We start with a nanobody whose three CDR loops sit against a helical patch on its target, a STAS/SEC14 domain-containing protein from Cytophagales. Every structure and outcome here is a model's prediction, and none comes from an experiment.

The target is: MSLPKGLYKKSFNGHEVIVSDYRGLTDNEMLIMVQALEQLILEENKPSSRLVYAQGVELPMPVRIFLRKMGGRVKHIPSKIAVIGTSTAKRLLLQSYNRIIGGTMRFYDEEKDAIAYLTS

The starting nanobody is: QVQLVESGGGSVQAGGSLRLSCAASGSIDDFDAMAWFRQAPGKGREGVAVIFNGLVIYDAVKGRFTISQDNAKNTLYLQMNSLKPEDTAMYYCAATSRFNIALQRLRPSEVQYWGQGTQVTVSS

Structure prediction before any mutation:
């Protein structure tokens, strides 16, 4: 199965992590990526660890709406989510999304701390 | 179950305008995509316009037709201007969350709910 730009799997200390890298994606590429992410989560139907690179990224409205709907559709599948590179304002926005997905989203400035959360 | 009911069709002379409405029995915000299709006599259903979570993805007759959505009224619209005889068709409202955004078009096989259609007839 071929995954779109920005979506891939990577191993950290033997733990498989689904990476969503929004940096440098166009609005259309972001939409393609988040749709594929939902498919991947639903098809695998097992607990997952997810790492999000969001440095310097503004999520367009259609992406934010999709993520909200996706959160509700996948919340029955446990996940840990670590987000790198959000501002204080973006963290406030993302807290509403975090409530939808069950409160397992955490925010970090550095990758090492994000990985420590995901592999704990 | 979601029911979609189209209205606003009719007969009009070429150059005229019509506004189609599609009322839904359930919340249209529950779907990722809403669309208008049309079917001319002897032809298959073809996509006219698609809205994906508020973004117009596809518009086959850009410049003449405008798709819009009002979630508060739970209604999808198609404003049809500068109508031509080749626009004569049965027009259908469609809703789905199965839309593959990478294809940039919604195929009939991806539609989850169809309306019964409203006839638009454009005479020269």

Numbering runs sequentially along each chain, with no antibody scheme. In CDR1, Asp29 forms salt bridges with the target's Arg68 and Lys69, and Asp32 with its Arg73. CDR2 lies on the target's Leu31, Pro62, Ile65 and Phe66, while CDR3 reaches its Asn28, Leu31, Ile32 and Gln35. Each candidate is built on, and compared with, the best design so far, which I call the template.

We begin in CDR2 with V56T, which is predicted to benefit binding. Neither valine nor the similarly shaped but polar threonine holds a steady contact with the target, so the interface doesn't explain the gain. Thr56 joins the template.

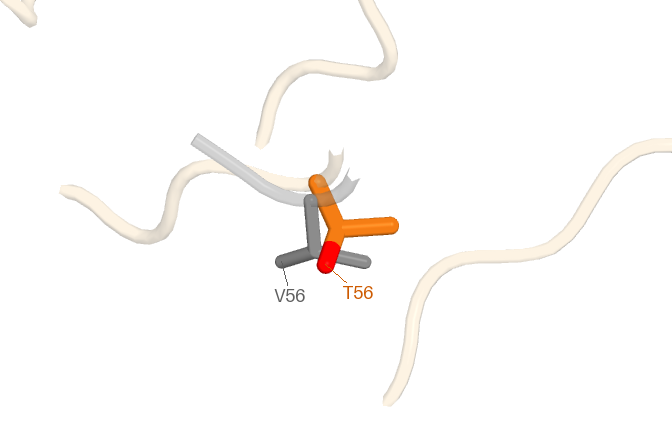
V56T is shown with the old side chain gray and the new one orange, and no target residue, blue in these close-ups, is near enough to draw. These views use one predicted model apiece and draw its polar contacts as dashes; some don't hold up in repeat predictions, and the text doesn't count them.

The candidate combining F31Y and I101T shows far poorer predicted binding. Position 31 keeps its backbone hydrogen bond to the target's Lys69. In CDR3, Ile101 packed against the target's Leu31, Ile32 and Gln35, with a backbone bond to Gln35. Threonine retains only Leu31 and bonds to the target's Asn28, which the binder's Gln104 releases. Lost hydrophobic packing is a plausible cause, though the replacements come together. The template stays.

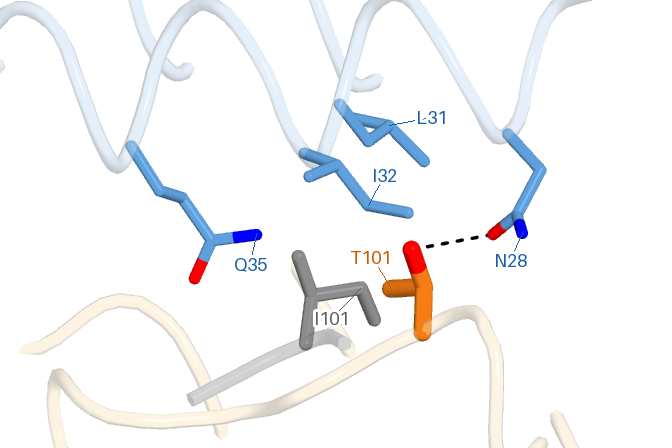
I101T is shown with the target's Asn28, Leu31, Ile32 and Gln35.

For S97N, in CDR3, the predicted change in binding is an increase. Both serine and the longer asparagine only graze the target's Arg73, so no new contact accounts for it. We carry Asn97 forward.

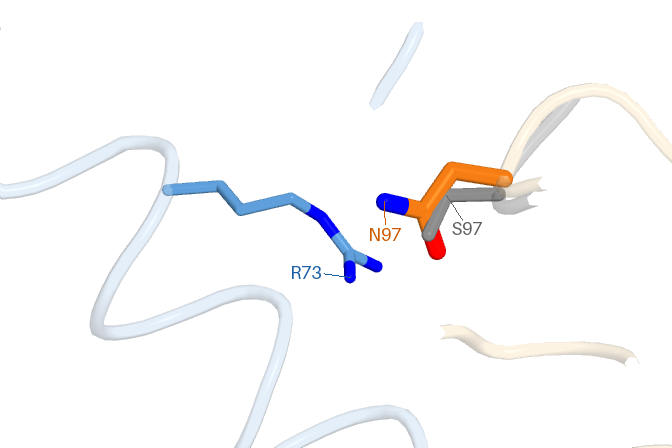
S97N is shown beside the target's Arg73.

Together, D29Q and N53Y are expected to lower affinity sharply, and the model cannot place this candidate with confidence. Glutamine lacks the charge that paired Asp29 with the target's Arg68 and Lys69. Tyrosine adds a large ring where Asn53 nestled against the target's Pro62, Ile65 and Lys69 and hydrogen-bonded to that lysine. Either could be responsible, and we keep neither.

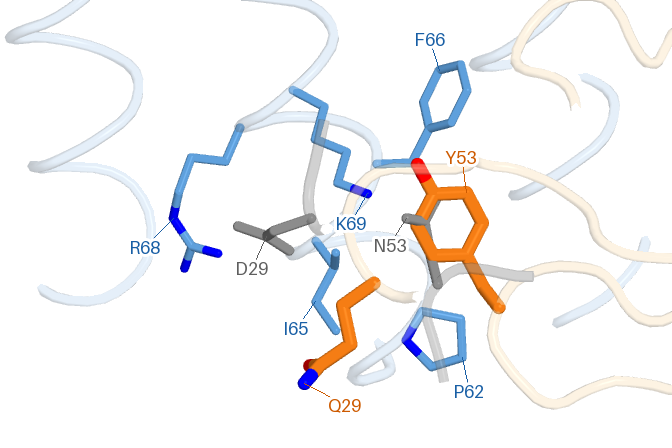
D29Q and N53Y are shown with the target's Pro62, Ile65, Phe66, Arg68 and Lys69.

Now F31Y returns alongside F52Y, and the pair is predicted to help binding. The backbone bond from position 31 to the target's Lys69 persists. In CDR2, Phe52 rested on the target's Phe66, whereas Tyr52, with its added hydroxyl, hydrogen-bonds to the target's Gln35. That bond may contribute, but we can't divide the credit. Both tyrosines enter the template, which also points toward I101T as the earlier problem.

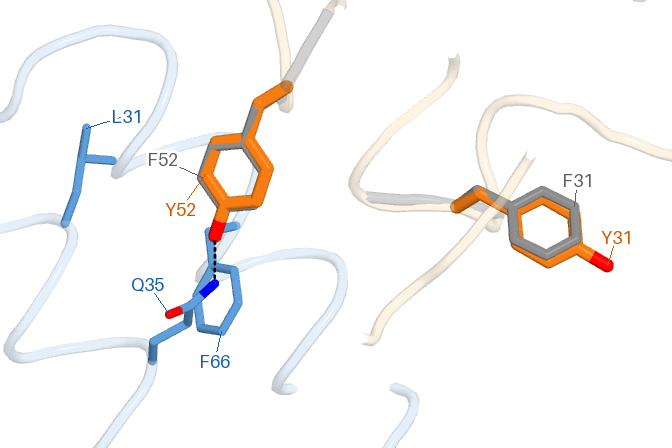
F31Y and F52Y are shown with the target's Leu31, Gln35 and Phe66.

The A102F candidate shows much weaker predicted binding and has no reliable pose. Ala102 in CDR3 sat against the target's Ile32, and I infer that this spot has room for a methyl group but not a ring. Alanine stays.

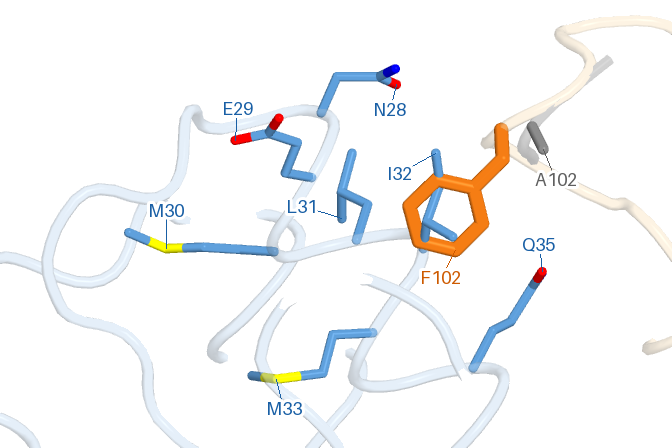
A102F, laid onto the earlier pose, is shown with target residues including Asn28, Leu31, Ile32 and Gln35.

With Y31R, the prediction is a large decrease in binding, again without a dependable pose. Tyr31 bonded to the target's Lys69 through its backbone, which arginine could also do. But a positive charge near the target's Lys69 and Arg73 may be unwelcome, and the ring may have supported the loop. We keep tyrosine.

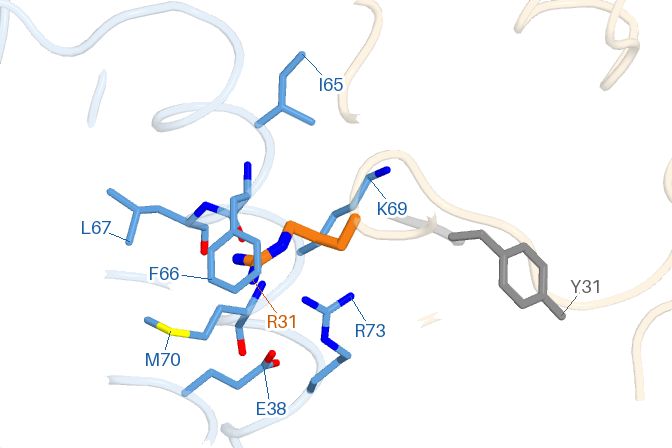
Y31R, laid onto the earlier pose, is shown with target residues including Phe66, Lys69 and Arg73.

At the same position, Y31T is expected to reduce affinity greatly. Its backbone bond to the target's Lys69 survives, but the binder's Asp29 loses its salt bridge to that lysine and moves its own backbone bond to the target's Arg73. The binder's Gln104 also lets go of the target's Asn28. Since neutral threonine fares badly too, an aromatic ring here probably helps shape CDR1. The template is unchanged.

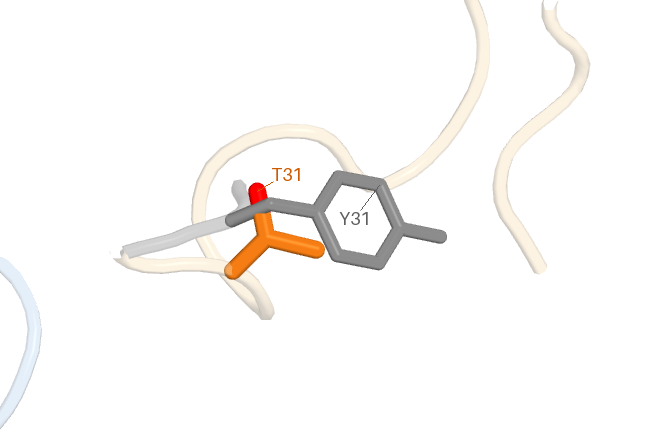
Y31T is shown with no target residue close enough to draw.

Applied together, Y31F and N97F are predicted to be very detrimental to binding, and the placement becomes uncertain. Tyr31 held the backbone bond to the target's Lys69, and Asn97 only brushed its Arg73. Earlier templates carried Phe31, so I suspect the new bulk at 97, though this candidate doesn't isolate it. Both are set aside.

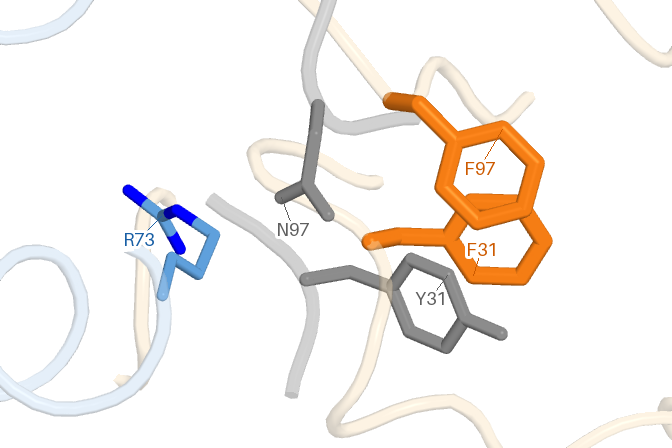
Y31F and N97F are shown with the target's Arg73.

The N53L candidate shows poorer predicted binding. Leucine keeps asparagine's packing and adds the target's Phe66, but it cannot make the side-chain hydrogen bond to the target's Lys69. That lysine also loses its bond to the binder's Tyr31 and pairs with the binder's Asp32, which leaves Phe66. Extra hydrophobic contact apparently doesn't repay the disturbed polar network, so Asn53 stays.

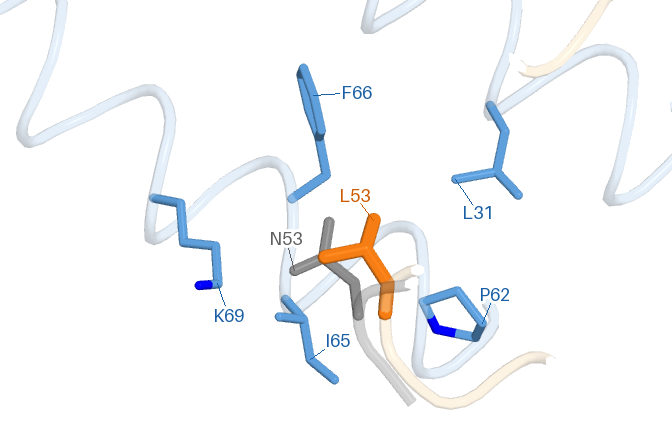
N53L is shown with the target's Leu31, Pro62, Ile65, Phe66 and Lys69.

For N53H, the computed change in binding is a steep decrease. Histidine still lies on the target's Pro62 and Ile65 but loses Lys69, and the binder's Asp29 gives up its salt bridges and backbone bond. The binder's Asp32 picks up that lysine and Tyr52 gains some packing, seemingly too little to compensate. Polarity alone appears insufficient here, and we retain the compact amide.

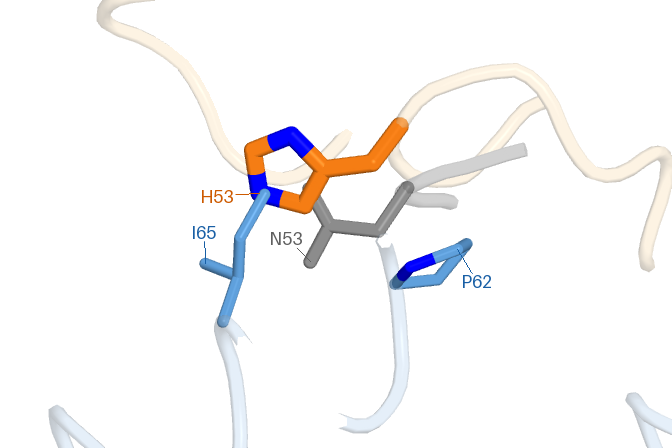
N53H, with the old binder laid onto the new pose, is shown with the target's Pro62 and Ile65.

D30E, in CDR1, is expected to leave affinity about the same. Aspartate skimmed the target's Arg73, and the longer glutamate skims Lys69 as well, while the binder's Asp29 loses its salt bridge to that lysine. Keeping an acid nearby may soften that loss. The template keeps Asp30.

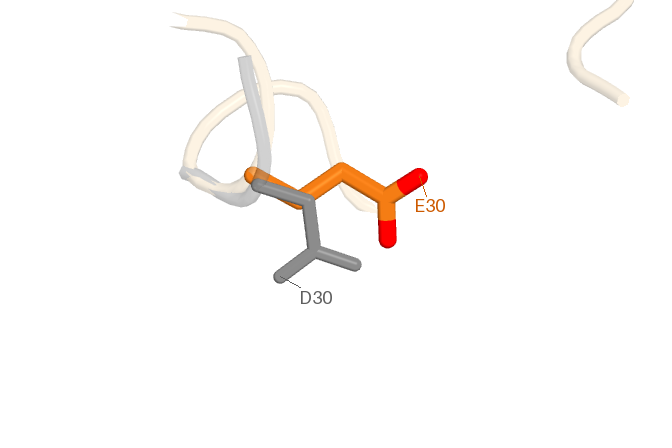
D30E is shown with no target residue within drawing range.

The reversal N97S is predicted to harm binding badly. Asn97 has only that faint contact with the target's Arg73, yet serine now leaves no trustworthy pose, although the starting design carried it. The contacts don't explain this, and an effect on loop shape is only a guess. Asn97 remains.

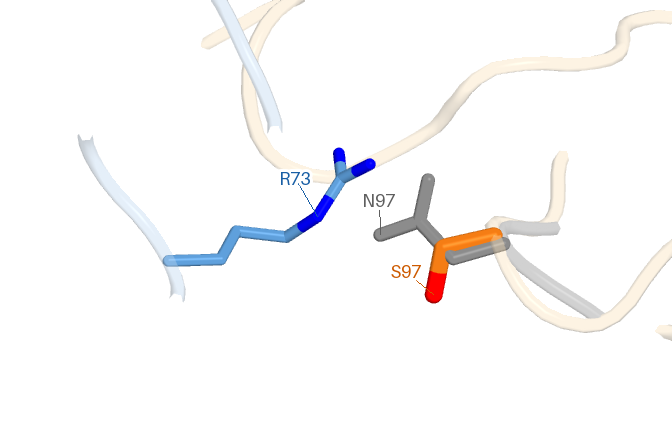
N97S is shown beside the target's Arg73.

The N100D candidate shows essentially unchanged predicted binding. Either side chain at this CDR3 position makes only glancing contact with the target's Gln35, so the added charge probably has little to act on. We stay with Asn100.

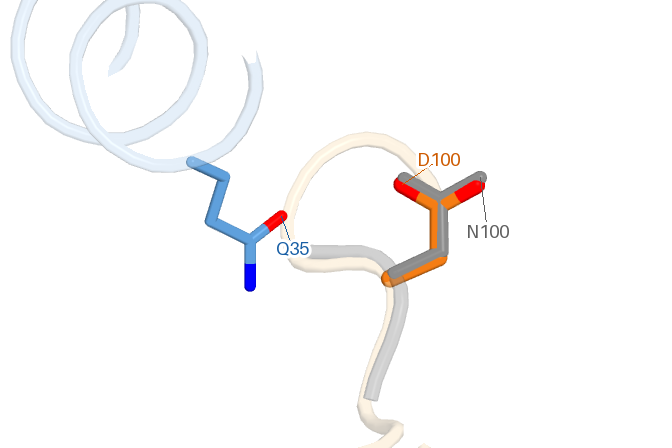
N100D is shown beside the target's Gln35.

For D29Y with I101V, the prediction is a decrease in binding. Valine preserves isoleucine's contacts with the target's Leu31, Ile32 and Gln35. Tyr29 packs against the target's Lys69 and keeps the backbone bond, but both salt bridges disappear. The missing charge is the likelier cause, though neither replacement is tested alone. The template stands.

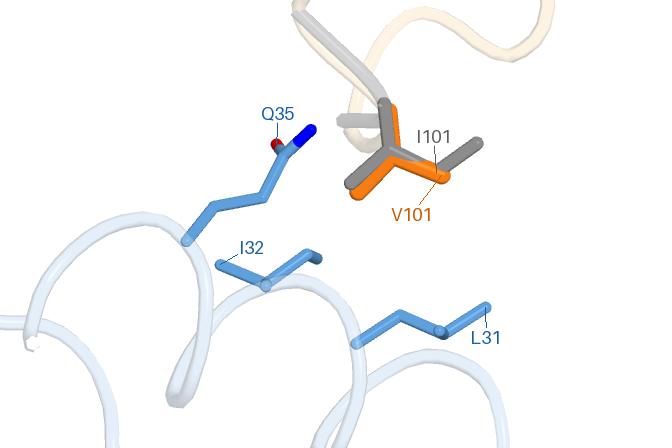
I101V is shown with the target's Leu31, Ile32 and Gln35.

Combining D29T and N53D is expected to cut affinity severely, and no convincing pose emerges. Threonine removes the charge that engaged the target's Arg68 and Lys69. Aspartate at 53 might suit that lysine, but it also puts a charge against the target's nonpolar Pro62 and Ile65. We can't separate the two effects, and neither replacement is kept.

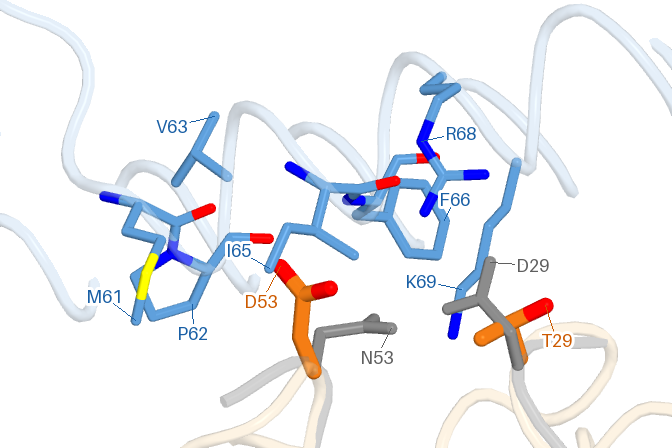
D29T and N53D, laid onto the earlier pose, are shown with target residues including Pro62, Ile65, Arg68 and Lys69.

The best design overall therefore carries F31Y, F52Y, V56T and S97N. It is predicted to bind far better than the starting nanobody, and its interface is modelled with confidence.

Its sequence is: QVQLVESGGGSVQAGGSLRLSCAASGSIDDYDAMAWFRQAPGKGREGVAVIYNGLTIYDAVKGRFTISQDNAKNTLYLQMNSLKPEDTAMYYCAATNRFNIALQRLRPSEVQYWGQGTQVTVSS

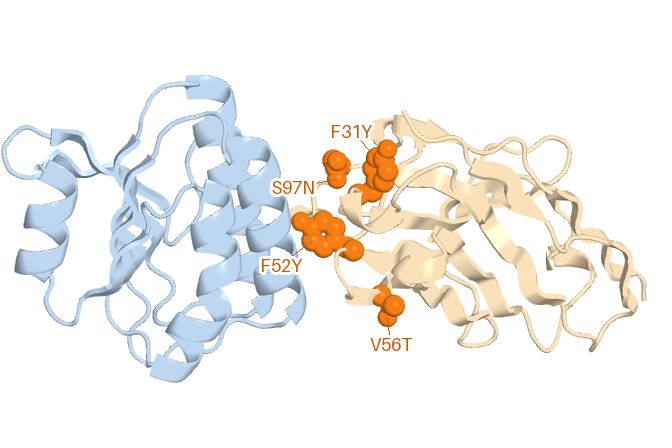
The final complex is shown with the target pale blue, the binder pale orange and the changed side chains as orange spheres.

So what does this target want? The predictions favor acids facing its Arg68, Lys69 and Arg73, supplied by the binder's Asp29 and Asp32, although Asp32 is never varied and Asp29 changes only in pairs. They favor an aromatic ring at binder position 31, a compact amide at 53 to hydrogen-bond with the target's Lys69, and, together with Tyr31, a tyrosine at 52 that reaches the target's Gln35.

Against the target's Leu31 and Ile32, they favor a branched hydrophobic side chain at binder position 101 and a small one at 102. Thr56 and Asn97 are preferred for reasons the contacts don't reveal, while positions 30 and 100 tolerate the conservative replacements tried. They argue against arginine or threonine at 31, leucine or histidine at 53, serine at 97 and a bulky ring at 102, and more tentatively against losing the charge at 29 or making 101 polar.